# Substitutions in a nanobody against an archaeal DUF424 protein

Target, a DUF424 domain-containing protein from a Thermoprotei archaeon: MPSQPSNAGKDPQTKAKSEKLFFVKVHSHGADVVVAVCDRELLGKNFTEGDFVLEIREEFYGGKLATFDEVYELMRTATIVNVIGEKIVGELVRRKIIEEEALIHICGIPHVQIITV

Starting nanobody: QVQLVESGGGSVQAGGSLRLSCAASGNNFRIYEVGWFRQAPGKEREGVAALNDLTTLKYYADSVKGRFTVSLDNAKNTVYLQMNSLKPEDTALYYCAARLRPSSRLAPGAEDYDYWGQGTQVTVSA

Folding the sequences together gives this model.
């Protein structure tokens, strides 16, 4: 009788297929193409810190769910990229697309804004 | 060249509501930041509310928190200020201002805005 291996039941290719998903929405107006990205769990949430209110509005971020690679493809076509969330910003840092020192934090949430024009 | 025109001002009794609009017109522009300012007679102009449409960050002065809401409709190029629970102290000339370039400023001052409206009067009676 074959024994069940304790750690051999997981296929690395199957793990790669369960990638994190992010909300991404593309906005076009005039010459600007804005790509808005947020962590999946942030959509629709509001945060308050002092005189500031941060609204993760569905109208701005609530497009489609996408993998990081799909998000990155869209980011490369944009004139303005606006990214919010620990997970998506963490992926950008891990892949060395941005430096950790370039982050700003609003209500304790990391933000990155990239403007190319 | 962009022009901002405010509307929706008027007279209201304390506790009432008003909604100000600020229509932007011009060619090939997008509003990235909006601010509402007010000036009462004999006082300096003060920032009341602001919105950065890219960071989705909103700012409210302490005197209006919980009562005023700023918003932007980019499809209509129109800025709104919803004013609820109005007080006599809210009596002032209200100006909208816009910036048509992106910025990551957290608390923009009057000097950060490129375009200004001429103002709309709000009068709140006791």
């Amino acid at each position: 009788m074959p024994s069940q291996p304790s750690n051999a039941g997981k296929d690395p290719q199957t793990k790669a297929k369960s990638e994190k998903l992010f909300f991404v929405k593309v906005h076009s107006h005039g010459a600007d193409v804005v790509v808005a990205v947020c962590d999946r769990e942030l959509l629709g949430k509001n945060f308050t810190e002092g005189d500031f209110v941060l609204e993760i509005r569905e109208e701005f971020y609530g497009g489609k769910l996408a993998t990081f690679d799909e998000v990155y493809e869209l980011m490369r076509t944009a004139t303005i990229v606006n990214v919010i969330g620990e997970k998506i910003v963490g992926e950008l840092v891990r892949r060395k697309i941005i430096e950790e020192e370039a982050l700003i934090h609003i209500c304790g949430i990391p933000h990155v804004q990239i403007i190319t024009v | 060249q962009v022009q901002l025109v405010e509307s929706g001002g008027g007279s209201v009794q304390a506790g009432g509501s008003l909604r100000l609009s600020c229509a932007a017109s011009g060619n090939n522009f997008r509003i990235y930041e909006v601010g509402w300012f007010r000036q009462a007679p004999g006082k300096e102009r003060e920032g009341v509310a602001a919105l950065n449409d890219l960071t989705t960050l909103k700012y409210y002065a302490d005197s209006v928190k919980g009562r005023f809401t700023v918003s932007l409709d980019n499809a209509k190029n129109t800025v709104y200020l919803q004013m609820n629970s109005l007080k006599p102290e809210d009596t002032a000339l209200y100006y909208c201002a816009a910036r048509l370039r992106p910025s990551s400023r957290l608390a923009p001052g009057a000097e950060d805005y490129d375009y200004w409206g001429q103002g709309t009067q709000v009068t709140v009676s006791a």

The site was mostly β-strand. Nanobody CDR2 and the adjoining framework paired with the backbone of target D51, V53 and E55, near hydrophobic target residues F52, L54 and I106. CDR1 reached target H29 and D32, while CDR3 met target I80 and I115.

Every structure and binding effect described here was computed, not measured. Numbering is sequential along each chain. Substitutions always belong to the nanobody, and each mutant was compared with the template, the best design up to then.

## Y59S

In CDR2, Y59 lay against target D51 and F52. Serine was predicted to impair binding severely. The mutant could not be placed reliably, but such a small side chain probably left F52 poorly covered.

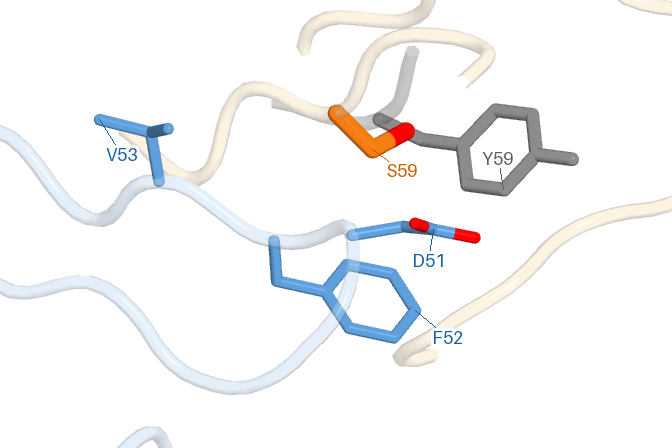
Y59S beside target D51, F52 and V53, with the old side chain gray, the new one orange and target residues blue. Dashes in these pictures mark polar contacts in a single prediction; some don't hold up in repeat predictions, and the text doesn't count them.

## L57I

CDR2's L57 nestled among target F52, L54 and I106. The substitution was predicted to be neutral. Isoleucine missed target L54 but kept the other two, apparently enough hydrophobic contact.

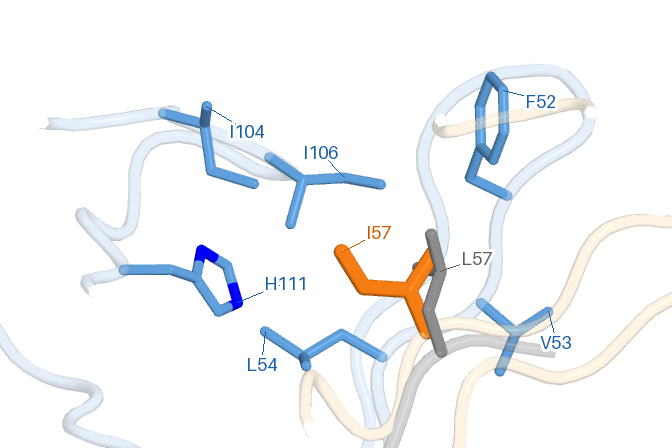
L57I with target F52, L54 and I106.

## F29L and K58G

In CDR1, F29's backbone hydrogen-bonded to target H29. In CDR2, K58 paired with target V53's backbone and salt-bridged target E55. Computed binding went down, and the pose was uncertain. Glycine cannot form that bridge and makes strands flexible, though F29L may have contributed.

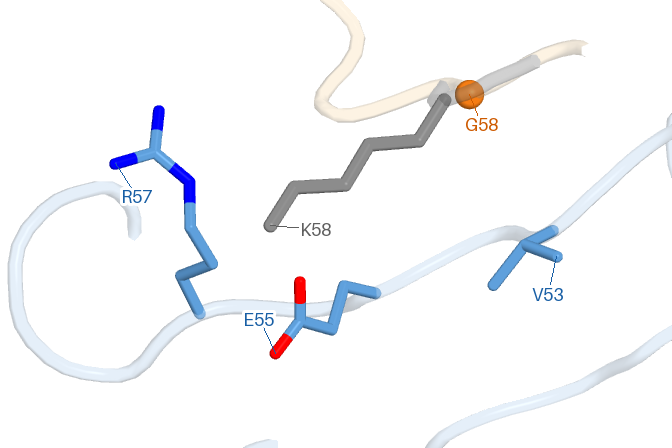
K58G near target V53, E55 and R57.

## A107W

A107, in CDR3, touched target F52. Predicted binding was essentially unchanged. Tryptophan found no lasting partner and nanobody L106 also lost F52, suggesting that CDR3's contact there was dispensable.

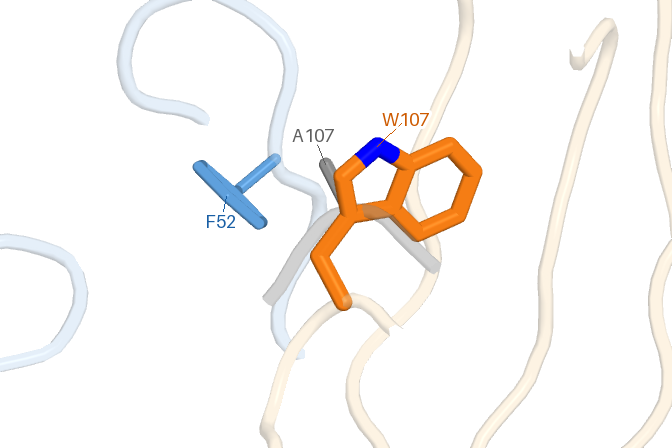
A107W beside target F52.

## D53R and L54H

In CDR2, D53 grazed target F60, while L54 contacted target V34, I80 and Q113. The pair was predicted to be neutral. Arginine only brushed the target, but histidine met target V34 and F60 and hydrogen-bonded through its backbone to target R57, perhaps offsetting the lost contacts.

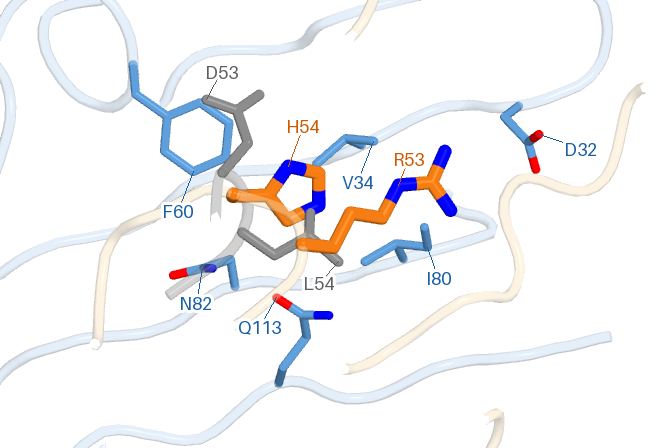
D53R and L54H with target D32, V34, F60 and I80.

## Y32W and L106N

CDR1's Y32 hydrogen-bonded to target D32 and touched I80, and CDR3's L106 leaned on target F52 and I106. These substitutions were expected to hurt. No dependable pose emerged. A polar asparagine may have suited that greasy surface poorly, but it was not tested alone.

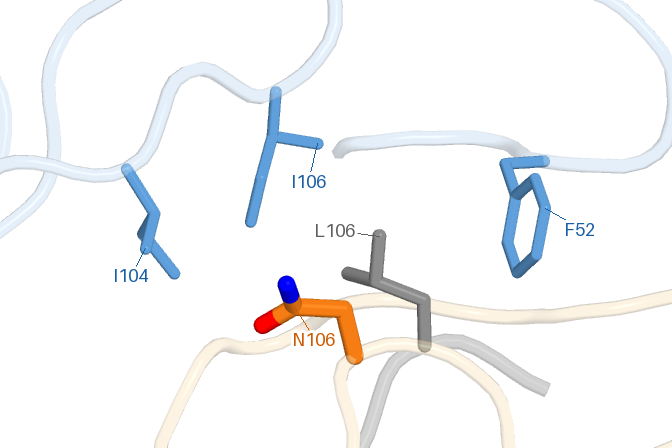
L106N, laid onto the template's pose, near target F52, I104 and I106.

## L57V and K58R

L57 contacted target F52, L54 and I106, and K58 lay along target E55. Predicted binding was reduced. Arginine kept the salt bridge and backbone pairing but lost the packing against E55, while valine missed target L54. Isoleucine had missed it without penalty, so valine's smaller size or the arginine may have been responsible.

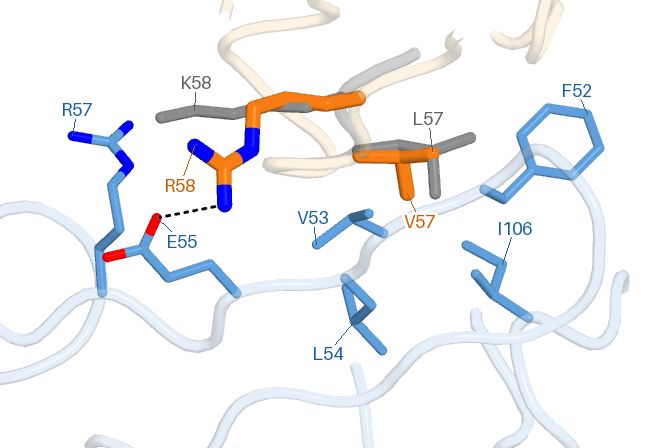
L57V and K58R with target F52, L54, E55 and I106.

## T56G and S104R

CDR2's T56 hydrogen-bonded to target E55's backbone and touched target F60 and Y61. CDR3's S104 skimmed target Q113. Computed binding went up sharply, and this mutant became the template.

Glycine kept only the backbone pairing, arginine made glancing contacts, and neighboring nanobody T55 now reached target I106. Removing a side chain may have let CDR2 settle better, although neither substitution was isolated.

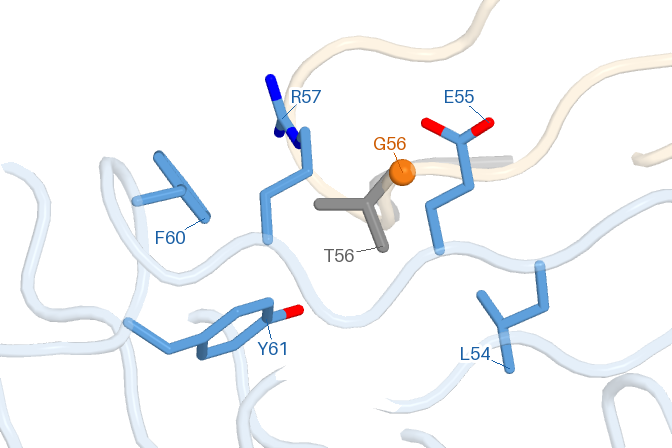
T56G near target E55, F60 and Y61.

## T55L

T55, in CDR2, now rested on target I106 and H111. Leucine was predicted to improve binding and was carried forward. It kept both partners, while nanobody L54 gained target V34 and F60. A larger, nonpolar side chain probably filled this hydrophobic spot better than threonine.

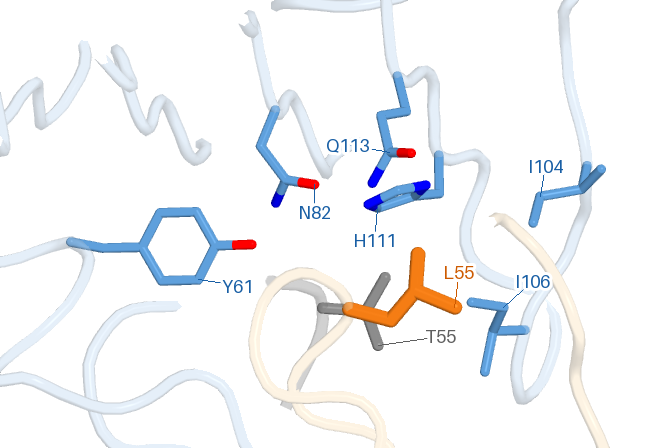
T55L with target Y61, I106 and H111.

## L54Q and R105D

L54 touched target V34, F60 and I80, whereas CDR3's R105 had no steady partner. The pair was predicted to be deleterious. Glutamine hydrogen-bonded to target N82 but gave up V34 and I80, and aspartate stayed unengaged. Lost hydrophobic contact was a plausible cause, as was the charge reversal.

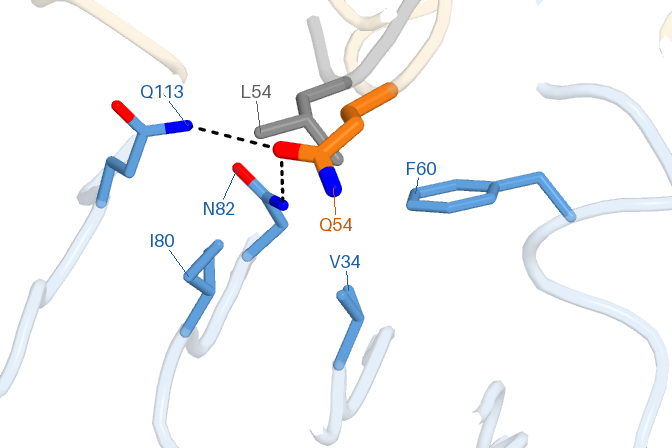
L54Q among target V34, F60, I80 and N82.

## Y32W and S103I

Y32 engaged target D32 and I80, and CDR3's S103 brushed target Q113. Computed binding stayed about level. Tryptophan traded tyrosine's partners for target H29, V34 and F60, while isoleucine remained peripheral. Tolerance of tryptophan here hinted that L106N had caused the earlier drop, though the template differed.

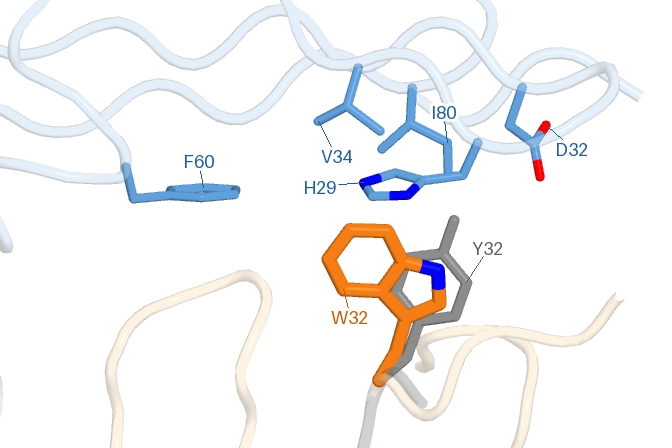
Y32W with target H29, D32, V34 and F60.

## G56S and L57N

G56 paired with target E55's backbone, and L57 sat among target F52, L54 and I106. Predicted binding was greatly reduced. Serine added hydrogen bonds to target E55, R57 and Y61, but asparagine kept only I106. The extra bonds apparently could not repay the lost hydrophobic packing, and serine itself may have crowded the loop.

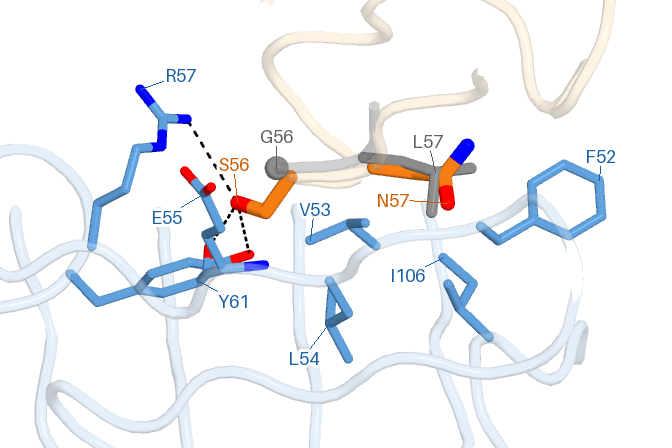
G56S and L57N near target F52, E55, R57, Y61 and I106.

## F29S and L55I

F29 no longer had a stable contact, while L55 lay against target I106 and H111. The substitutions were expected to help, and both entered the template.

Isoleucine retained those partners and added a backbone hydrogen bond to target Y61. Serine only grazed target H29, but nanobody N28 gained a backbone hydrogen bond to it. Either loop could have supplied the benefit.

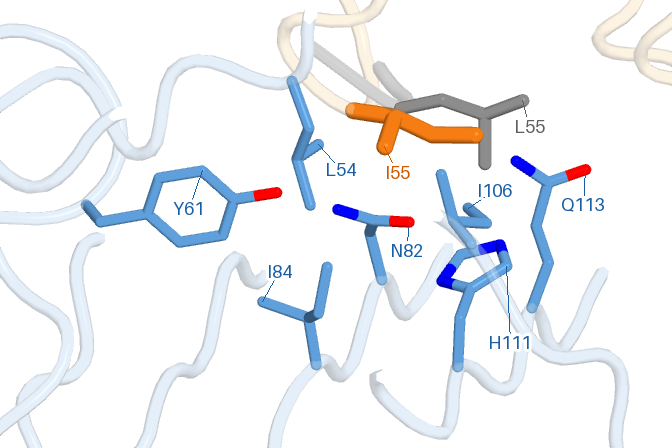
L55I with target Y61, I106 and H111.

## N28Q and G56L

N28 and G56 made backbone hydrogen bonds to target H29 and E55, respectively. Computed binding went down steeply. Glutamine lost H29. Leucine touched target E55, R57 and F60, but nanobody I55 lost target Y61 and I106, suggesting that bulk at 56 displaced its neighbor.

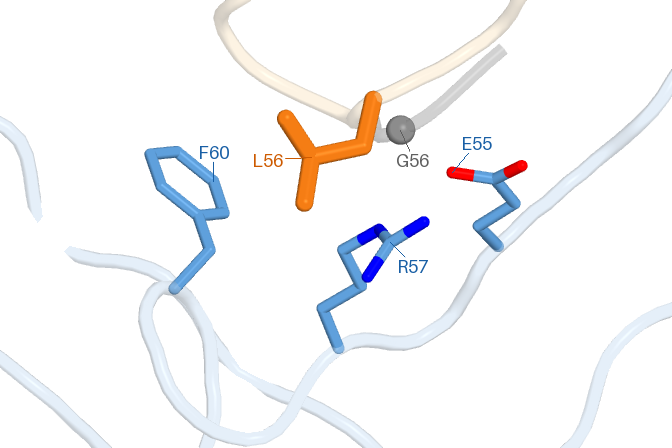
G56L beside target E55, R57 and F60.

## N28L and L57R

N28 held target H29, and L57 contacted target F52, L54 and I106. This mutant was predicted to impair binding badly. Leucine lost H29, and although arginine still reached F52 and I106, it brought a charge into a hydrophobic patch, a likely cost. A new salt bridge from nanobody R30 to target D32 did not compensate.

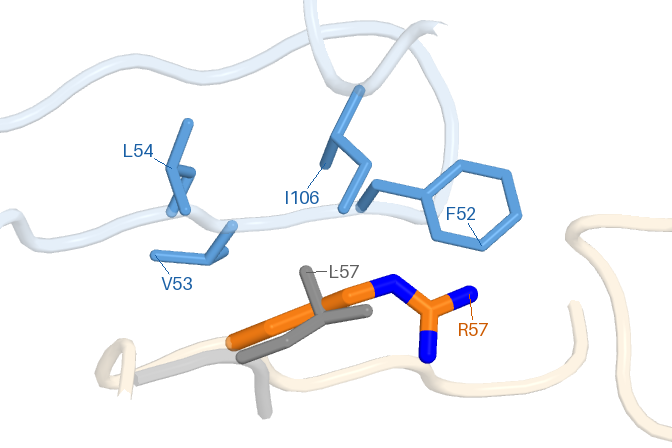
L57R with target F52, L54 and I106.

## L54F

By now L54 fitted among target V34, I80, N82 and Q113. Phenylalanine was predicted to be deleterious. It kept V34, I80 and a backbone hydrogen bond to N82, but lost packing with N82 and Q113. Since both side chains are hydrophobic, shape probably mattered.

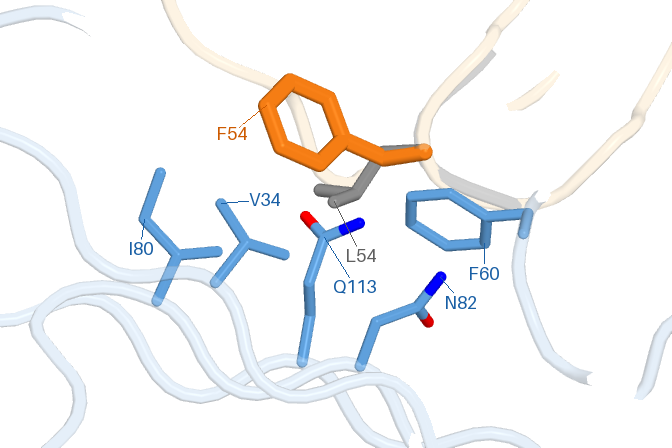
L54F among target V34, I80, N82 and Q113.

## Y59N and L106V

Y59 covered target D51 and F52, and L106 touched target I104 and I106. Predicted binding was reduced. Asparagine retained only F52, while valine swapped I104 for F52. The result echoed Y59S, another small polar replacement, though valine may have shared the cost.

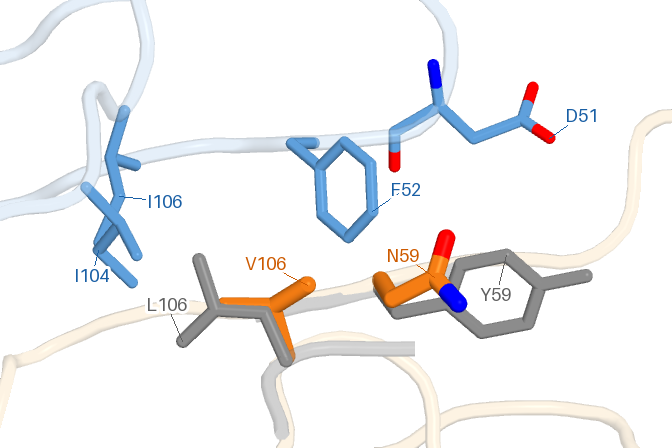
Y59N and L106V near target D51, F52, I104 and I106.

## Y32P and Y59I

Y32 engaged target D32, V34 and I80, while Y59 lay on target D51 and F52. The combination was predicted to be neutral. Proline made no persistent contact, but isoleucine kept both of Y59's partners, suggesting that nonpolar bulk could replace the ring. New hydrogen bonds from CDR3 may have masked losses in CDR1.

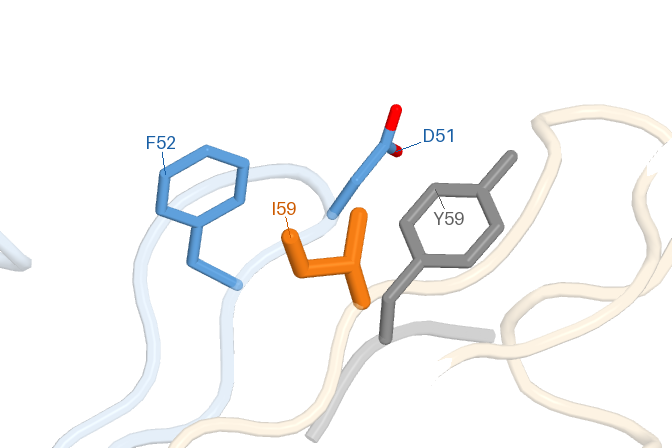
Y59I beside target D51 and F52.

## What the predictions favor

The best design carried F29S, T55I, T56G and S104R. Its modelled interface was confident, and its predicted binding was much improved over the start.

Final nanobody: QVQLVESGGGSVQAGGSLRLSCAASGNNSRIYEVGWFRQAPGKEREGVAALNDLIGLKYYADSVKGRFTVSLDNAKNTVYLQMNSLKPEDTALYYCAARLRPSRRLAPGAEDYDYWGQGTQVTVSA

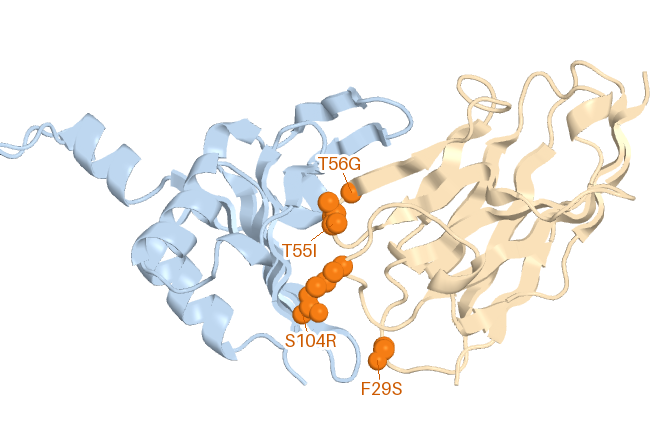
The final complex, with the target pale blue, the nanobody pale orange and side chains differing from the start as orange spheres.

The predictions favored an interface built on CDR2, with nanobody positions 56, 58 and 60 pairing with the backbone of target E55, V53 and D51. Around that pairing, they favored leucine at 54 against target V34 and I80, isoleucine or leucine at 55 against target I106 and H111, and leucine or isoleucine at 57 and tyrosine or isoleucine at 59 over target F52. Glycine at 56, lysine at 58 for target E55, and leucine at 106 were also preferred, although that evidence came from double mutants. Nanobody positions 32 and 107 appeared more forgiving.

The models argued against small polar residues at 59 and phenylalanine at 54. Less directly, they disfavored polar or charged residues at 57, bulk at 56, replacing N28, and trading hydrophobic packing for extra hydrogen bonds.